Substitutions in an antibody Fv against porphobilinogen deaminase

The binder covered a patch of beta strands and an adjoining loop on porphobilinogen deaminase from Gammaproteobacteria, a surface where exposed aromatic and leucine side chains lay among arginines and glutamates. All structures and outcomes described here were computed, and none was measured in an experiment.

Target sequence, possibly a single domain of the enzyme: MRVTAERALNKHLNGGCQVPIACYAVLEGENLWLRGLVGDPDGGNLLTAEVRGPQRDATALGIQVAEELLEKGAGAILQKVYGEAGPQ

Starting design: VH: QVQLKQSGPGLVQPSQSLSITCTVSGFSLTSYGVHWVRQSPGKGLEWLGVIWHDGYTSYNTPFTSRLSINKDNSKSQVFFKMNSLQSNDTAIYYCARDQSPSGGEFTYWGQGTLVTVSA VL: DILLTQSPVILSVSPGERVSFSCRASQSVALFLHWYQQRTNGSPRLLIKYASQLVDGIPSRFSGSGSGTDFTLSINSVESEDIADYYCQQDMNNSLTFGAGTKLELK

Numbering is sequential along each chain and follows no antibody scheme. Binder residues carry the label VH or VL, and unlabelled residues belong to the target.

At the start, the VL loops lay over Tyr24, Leu37, Leu46 and Thr48, and VL Asp91 formed a salt bridge with Arg35. CDR-H3 met Trp33, Glu50 and Arg52, while CDR-H2 reached Glu28 and Arg52.

Round 1 introduced VH Ser100His and VH Ser102His in CDR-H3 and ranked about level with the starting design, which was kept. VH His100 rested against Glu50 without the serine's hydrogen bond. VH His102 retained the backbone hydrogen bonds to Trp33 and Arg52 and added contact with Val51, so a gain may have offset a loss.

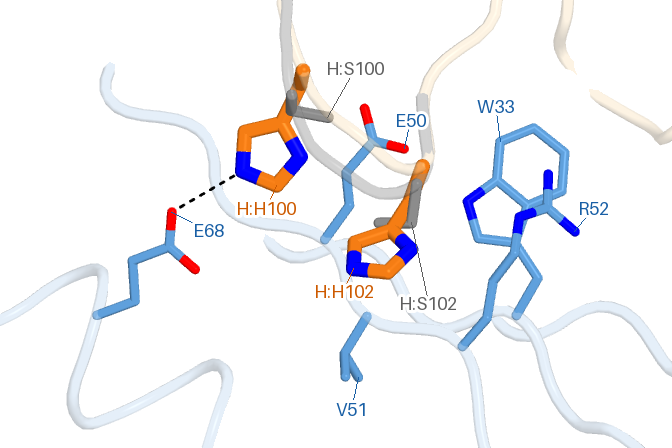
VH Ser100His and VH Ser102His near Trp33, Glu50, Val51 and Arg52, with old side chains gray, new ones orange and target residues blue. Only one of the repeated predictions is pictured each time, with dashes for its possible hydrogen bonds; a bond that most other predictions lack is treated as absent in the text.

In round 2, VH Asp98Ser with VL Asn94Ser was predicted to boost binding, and both were carried forward. In CDR-L3, VL Asn94 had simply leaned on Glu28, whereas the serine also hydrogen-bonded to it. VH position 98 had no stable target contact before or after. The new bond was a plausible cause, although neither substitution was tried alone.

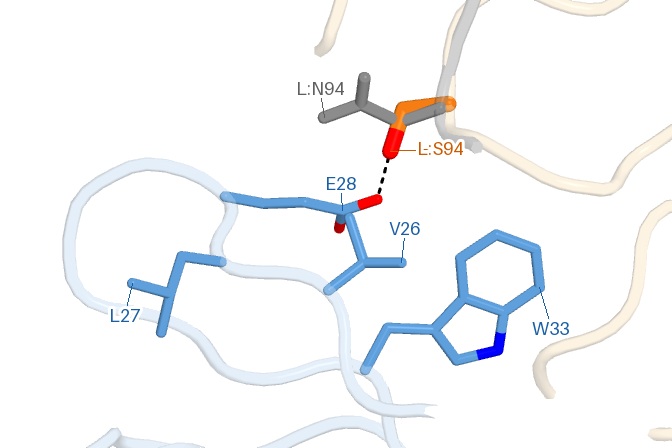
VL Asn94Ser with Val26, Glu28 and Trp33.

Round 3 combined VH Ser100Tyr, VL Leu31Ile and VL Tyr50Trp, and ranked far lower than the best design so far. VH Tyr100 lost the hydrogen bond to Glu50. In CDR-L2, VL Tyr50 had lain against Leu46 and Thr48, but the bulkier tryptophan only grazed Thr48 and Glu50. Although VL Ile31 added contact with Leu37, VL Gln53 left Leu46 and VH Ser102 lost its backbone bond to Trp33.

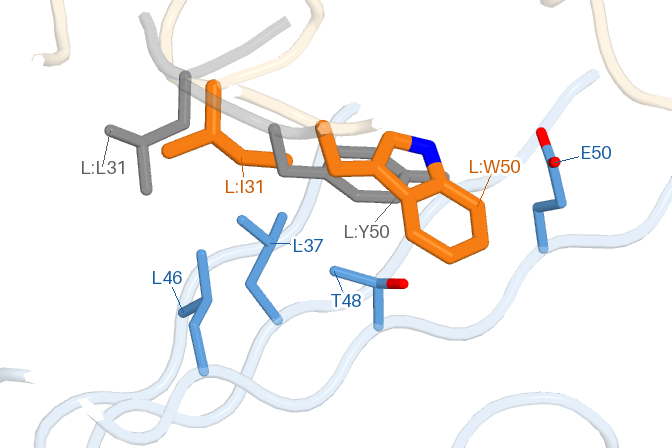
VL Tyr50Trp and VL Leu31Ile beside Leu37, Leu46, Thr48 and Glu50.

Round 4 made VH Ser102Asp and VH Gly104Ser, which were computed to be favorable together and were retained. VH Asp102 stayed against Val51 and Arg52, its backbone now bonding to Arg52 instead of Trp33. VH Ser104 brushed Trp33, where the glycine had made no lasting contact. A carboxylate near the positive Arg52 may have helped, though no salt bridge appeared.

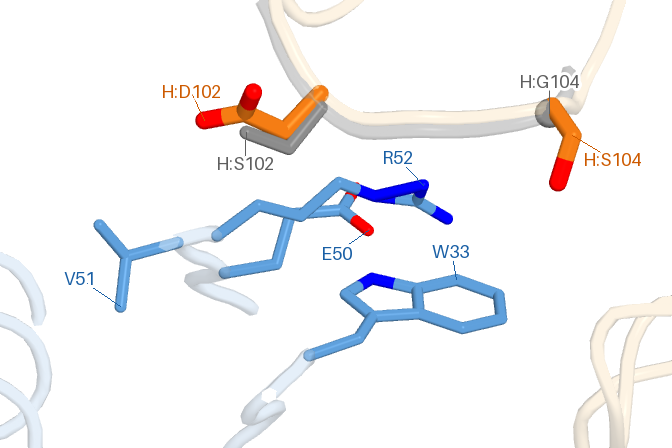
VH Ser102Asp and VH Gly104Ser near Trp33, Val51 and Arg52.

VH Ser31Lys and VL Asn93Thr, in round 5, left the ranking essentially unchanged and were not adopted. VH position 31, in CDR-H1, engaged the target with neither side chain. VL Asn93 had skimmed Trp33 and Arg35, and the threonine skimmed only Trp33. Both positions appeared peripheral.

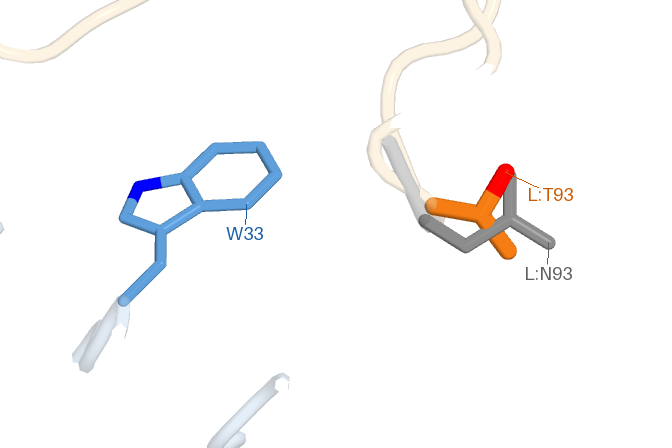
VL Asn93Thr next to Trp33.

Round 6 paired VL Phe32Met with VL Tyr50His and was expected to give a weaker binder. In CDR-L1, VL Phe32 had spanned Tyr24, Arg35 and Leu37, but the methionine missed Leu37. VL His50 held Thr48 without Leu46, and VL Gln53 lost a hydrogen bond it had by then formed to the Gly44 backbone. Poorer coverage of the target's hydrophobic leucines probably contributed.

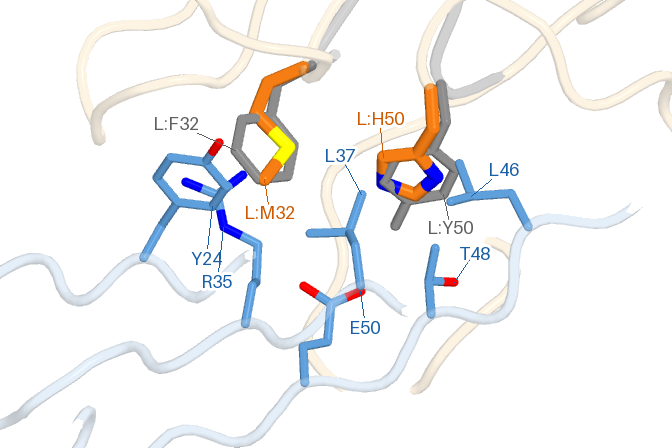
VL Phe32Met and VL Tyr50His with Tyr24, Arg35, Leu37, Leu46 and Thr48.

Round 7 brought in VH Tyr56His, VH Gly103Asn and VL Phe32His, a set computed to be highly unfavorable. Beforehand, VH Tyr56 and VH Gly103 had made only glancing contact with Glu28 and Glu50, respectively, while VL Phe32 sat against Tyr24, Arg35 and Leu37. The variant could not be placed reliably on the target, so no new contacts were available to explain the drop.

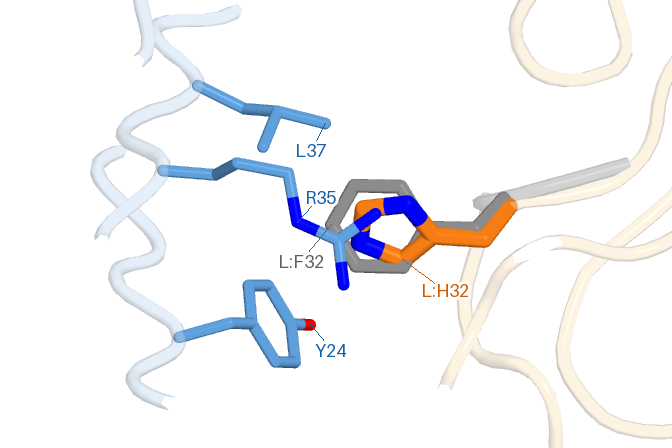
VL Phe32His, overlaid on the earlier design's pose, with Tyr24, Arg35 and Leu37.

With VH Ser100Thr, VH Glu105Val and VL Ser95Thr, round 8 ranked higher and became the best design so far. VH Thr100 preserved a hydroxyl and the hydrogen bond to Glu50. VH Glu105 had held a negative charge close to Glu50, and the valine removed it without making a stable contact of its own. VL position 95 stayed off the target, while VH Asp102 gained a hydrogen bond to the Arg52 backbone. Relief of charge repulsion was a reasonable explanation, but the substitutions were not separated.

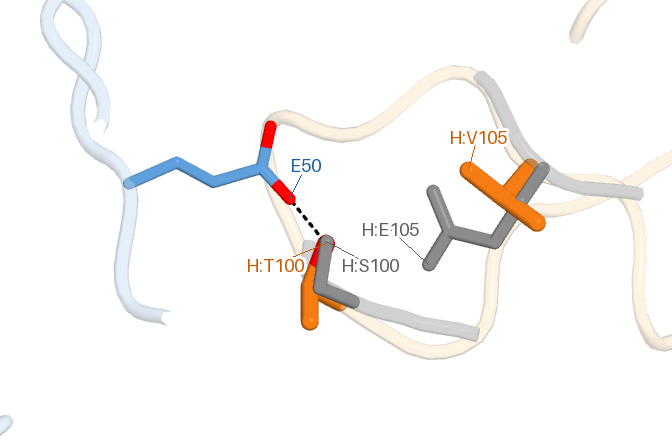
VH Ser100Thr and VH Glu105Val around Glu50.

In round 9, VL Tyr50Met and VL Met92Trp were predicted to diminish binding. VL Met50 kept Leu46 and Thr48 and added Leu37, and VL Trp92 kept the Tyr24 contact and the backbone bond to Arg35. The visible losses lay elsewhere: VL Leu31 came off Leu37, and VL Gln53 no longer bonded to Gly44. The new side chains may have unsettled their neighbors.

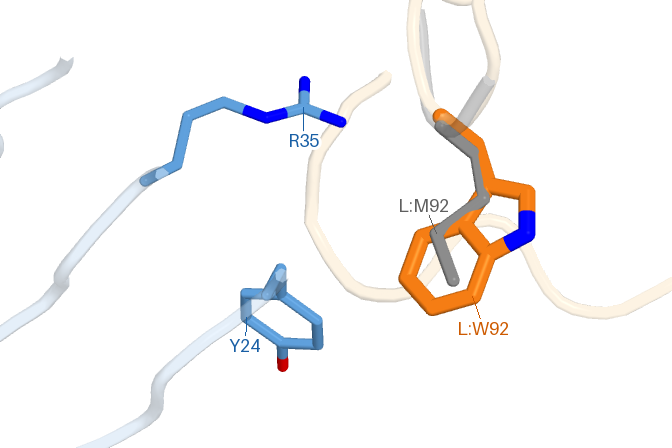
VL Met92Trp beside Tyr24 and Arg35.

Round 10 changed CDR-H2 through VH His53Ser and VH Tyr56Lys and was computed to be roughly neutral, so the round 8 design stood. VH position 53 had no persistent contact in either form. VH Tyr56 had lightly met Glu28 and Asn31, and the lysine kept only a faint contact with Asn31, suggesting there had been little to lose.

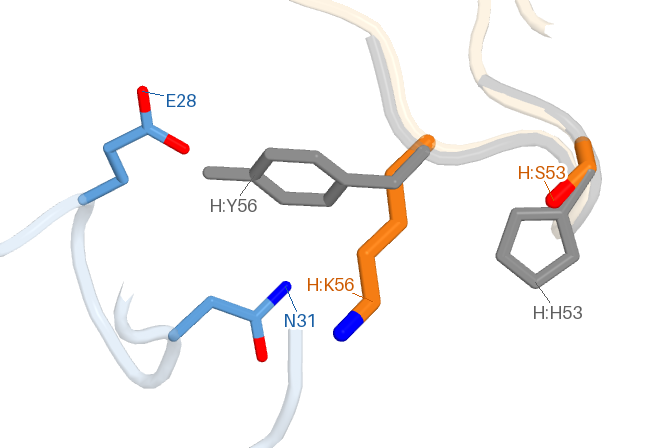
VH His53Ser and VH Tyr56Lys with Glu28 and Asn31.

The round 11 variant, carrying VL Leu31Phe and VL Tyr50Gly, ranked lower. VL Leu31 had covered Leu37, and VL Tyr50 had covered Leu46 and Thr48, but neither replacement held on to the target. The bond from VL Gln53 to Gly44 also disappeared. Glycine had no side chain to offer, and the phenylalanine perhaps did not fit the leucine's space.

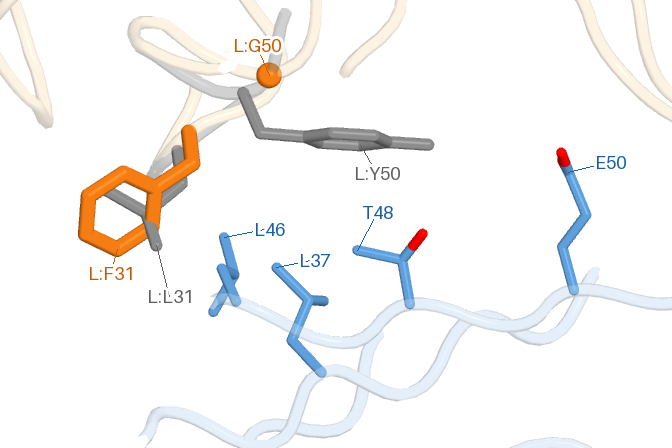
VL Leu31Phe and VL Tyr50Gly near Leu37, Leu46 and Thr48.

Round 12 tried VH Thr100Tyr and VH Gly103Arg, and the result was expected to be a much weaker binder. The threonine had hydrogen-bonded to Glu50, and the glycine had just reached it. No dependable bound arrangement emerged for the variant, so crowding of CDR-H3 by the large side chains remained a conjecture.

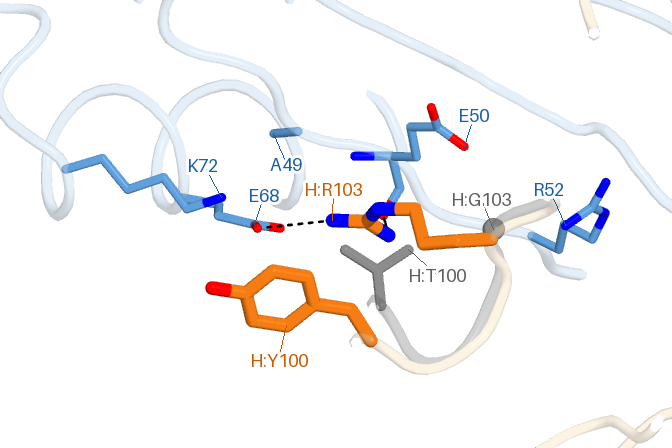
VH Thr100Tyr and VH Gly103Arg with Glu50, Arg52, Glu68 and Lys72.

VH Gly103Leu and VL Met92Leu followed in round 13 and were predicted to diminish binding sharply. VH Leu103 pressed against Glu50, while VL Leu92 kept the backbone bond to Arg35 but lost Tyr24. Glu50 exchanged its hydrogen bond with VH Thr100 for one with VL Tyr50 and lay near the like-charged VL Asp91. VH Ser104 gained a bond to Arg52, and VL Gln53 lost its bond to Gly44. Added bulk may have forced a poorer arrangement around Glu50.

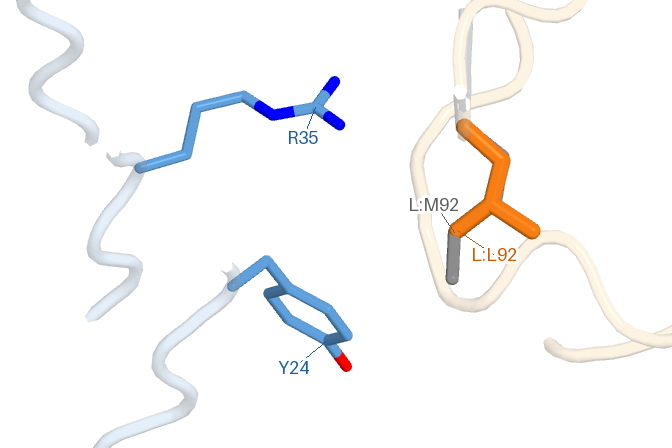
VL Met92Leu next to Tyr24 and Arg35.

Round 14 joined VL Phe32Trp to VL Tyr50His and was computed to be unfavorable. The tryptophan retained the phenylalanine's partners, including Leu37. As in round 6, the histidine lacked contact with Leu46, and VL Gln53 released Gly44. This recurrence cast suspicion on the shared histidine without isolating it.

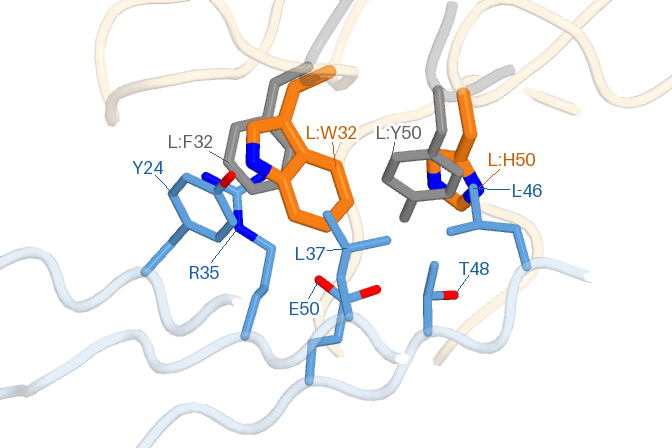
VL Phe32Trp and VL Tyr50His among Tyr24, Arg35, Leu37, Leu46 and Thr48.

In round 15, the design with VL Phe32Tyr and VL Met92Tyr ranked far lower. VL Tyr32 still met Tyr24, Arg35 and Leu37, and VL Tyr92 still lay against Tyr24 with its backbone bonded to Arg35. Only the bond between VL Gln53 and Gly44 was lost, so the contacts did not explain the size of the fall.

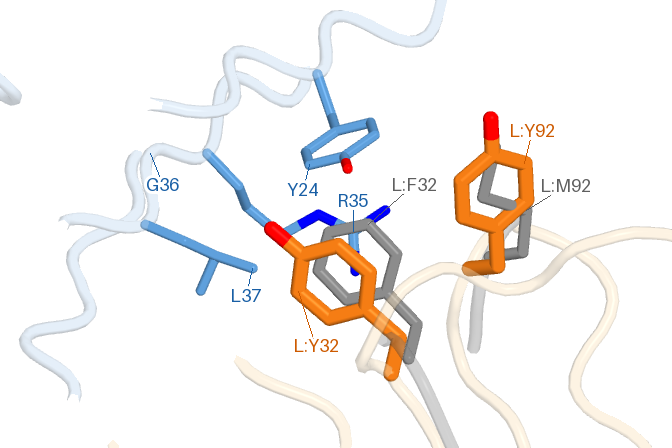
VL Phe32Tyr and VL Met92Tyr near Tyr24, Arg35 and Leu37.

Round 16 applied VH Tyr56Leu and VH Gly104's earlier replacement was changed by VH Ser104Asp; predicted binding stayed about the same, and neither was kept. VH Leu56 gave up a marginal contact with Glu28 and still brushed Asn31. VH Asp104 settled more fully against Trp33 than the serine had, with no evident net benefit.

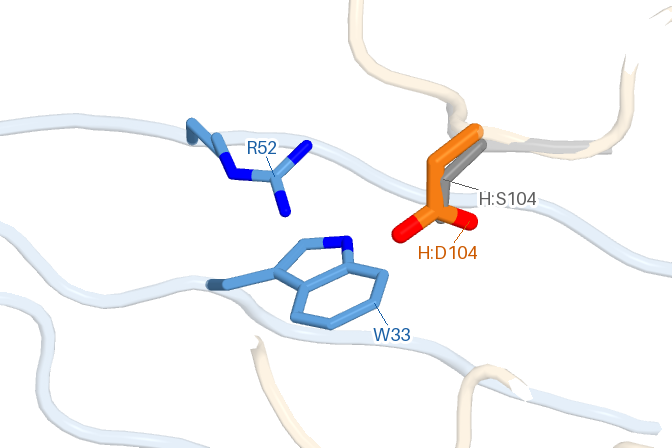
VH Ser104Asp with Trp33 and Arg52.

Round 17 combined VH Ser104Leu with VL Tyr50Arg and was computed to be strongly unfavorable. VH Leu104 made fuller contact with Trp33. VH Asp102 gained contact with Glu50 and a backbone bond to Trp33 but lost its bond to the Arg52 backbone. VL Arg50 kept only Thr48, VL Leu31 left Leu37, and VL Gln53 lost its bond to Gly44. A charged side chain probably suited the leucine patch poorly, though the CDR-H3 changes may also have mattered.

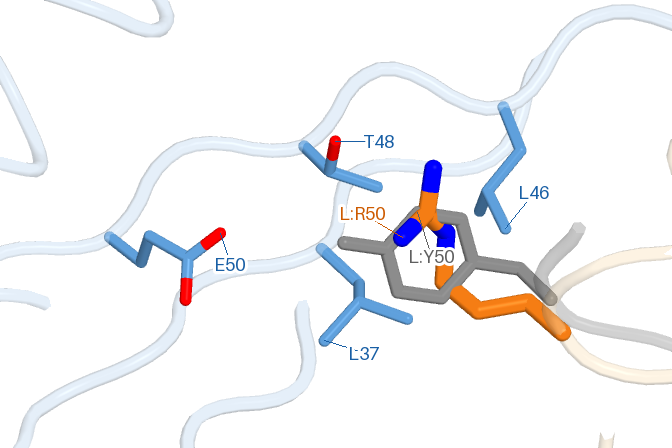
VL Tyr50Arg beside Leu37, Leu46, Thr48 and Glu50.

The best design overall was that of round 8. It carried VH Asp98Ser, VH Ser100Thr, VH Ser102Asp, VH Gly104Ser, VH Glu105Val, VL Asn94Ser and VL Ser95Thr. It ranked far higher than the start, and its interface was predicted with moderate confidence.

Final design: VH: QVQLKQSGPGLVQPSQSLSITCTVSGFSLTSYGVHWVRQSPGKGLEWLGVIWHDGYTSYNTPFTSRLSINKDNSKSQVFFKMNSLQSNDTAIYYCARSQTPDGSVFTYWGQGTLVTVSA VL: DILLTQSPVILSVSPGERVSFSCRASQSVALFLHWYQQRTNGSPRLLIKYASQLVDGIPSRFSGSGSGTDFTLSINSVESEDIADYYCQQDMNSTLTFGAGTKLELK

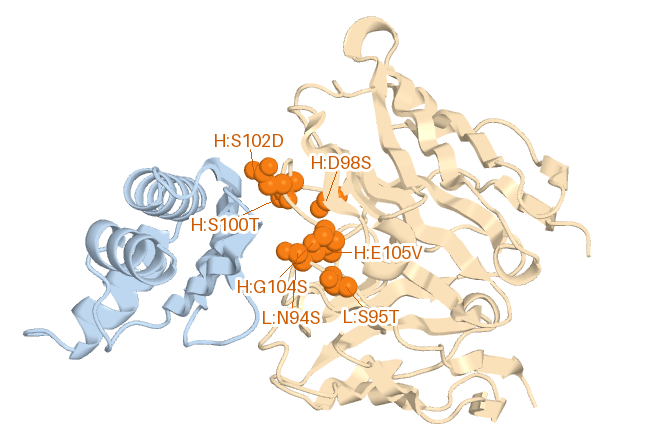
The whole final complex, with the target pale blue, the binder pale orange and side chains that differ from the start as orange spheres.

Because substitutions always came in groups, preferences at single positions remained inferences. Over Tyr24, Leu37 and Leu46, the predictions favored the original hydrophobic and aromatic set of VL Leu31, VL Phe32, VL Tyr50 and VL Met92, with VL Gln53 bonding to the target backbone at Gly44 and Leu46. Every variant that altered this set ranked lower, even when the replacements kept the same partners. The salt bridge from VL Asp91 to Arg35, VL Ala30 against Tyr24 and VH Trp52 against Arg52 also carried the modelled interface, though these positions were never varied.

On the charged part of the surface, the predictions favored small hydroxyl side chains facing the glutamates, with VL Ser94 at Glu28 and VH Thr100 at Glu50, along with VH Asp102 beside Arg52 and an uncharged residue at VH position 105. They argued against negative charge close to Glu50, tyrosine at VH position 100 and larger residues in place of VH Gly103.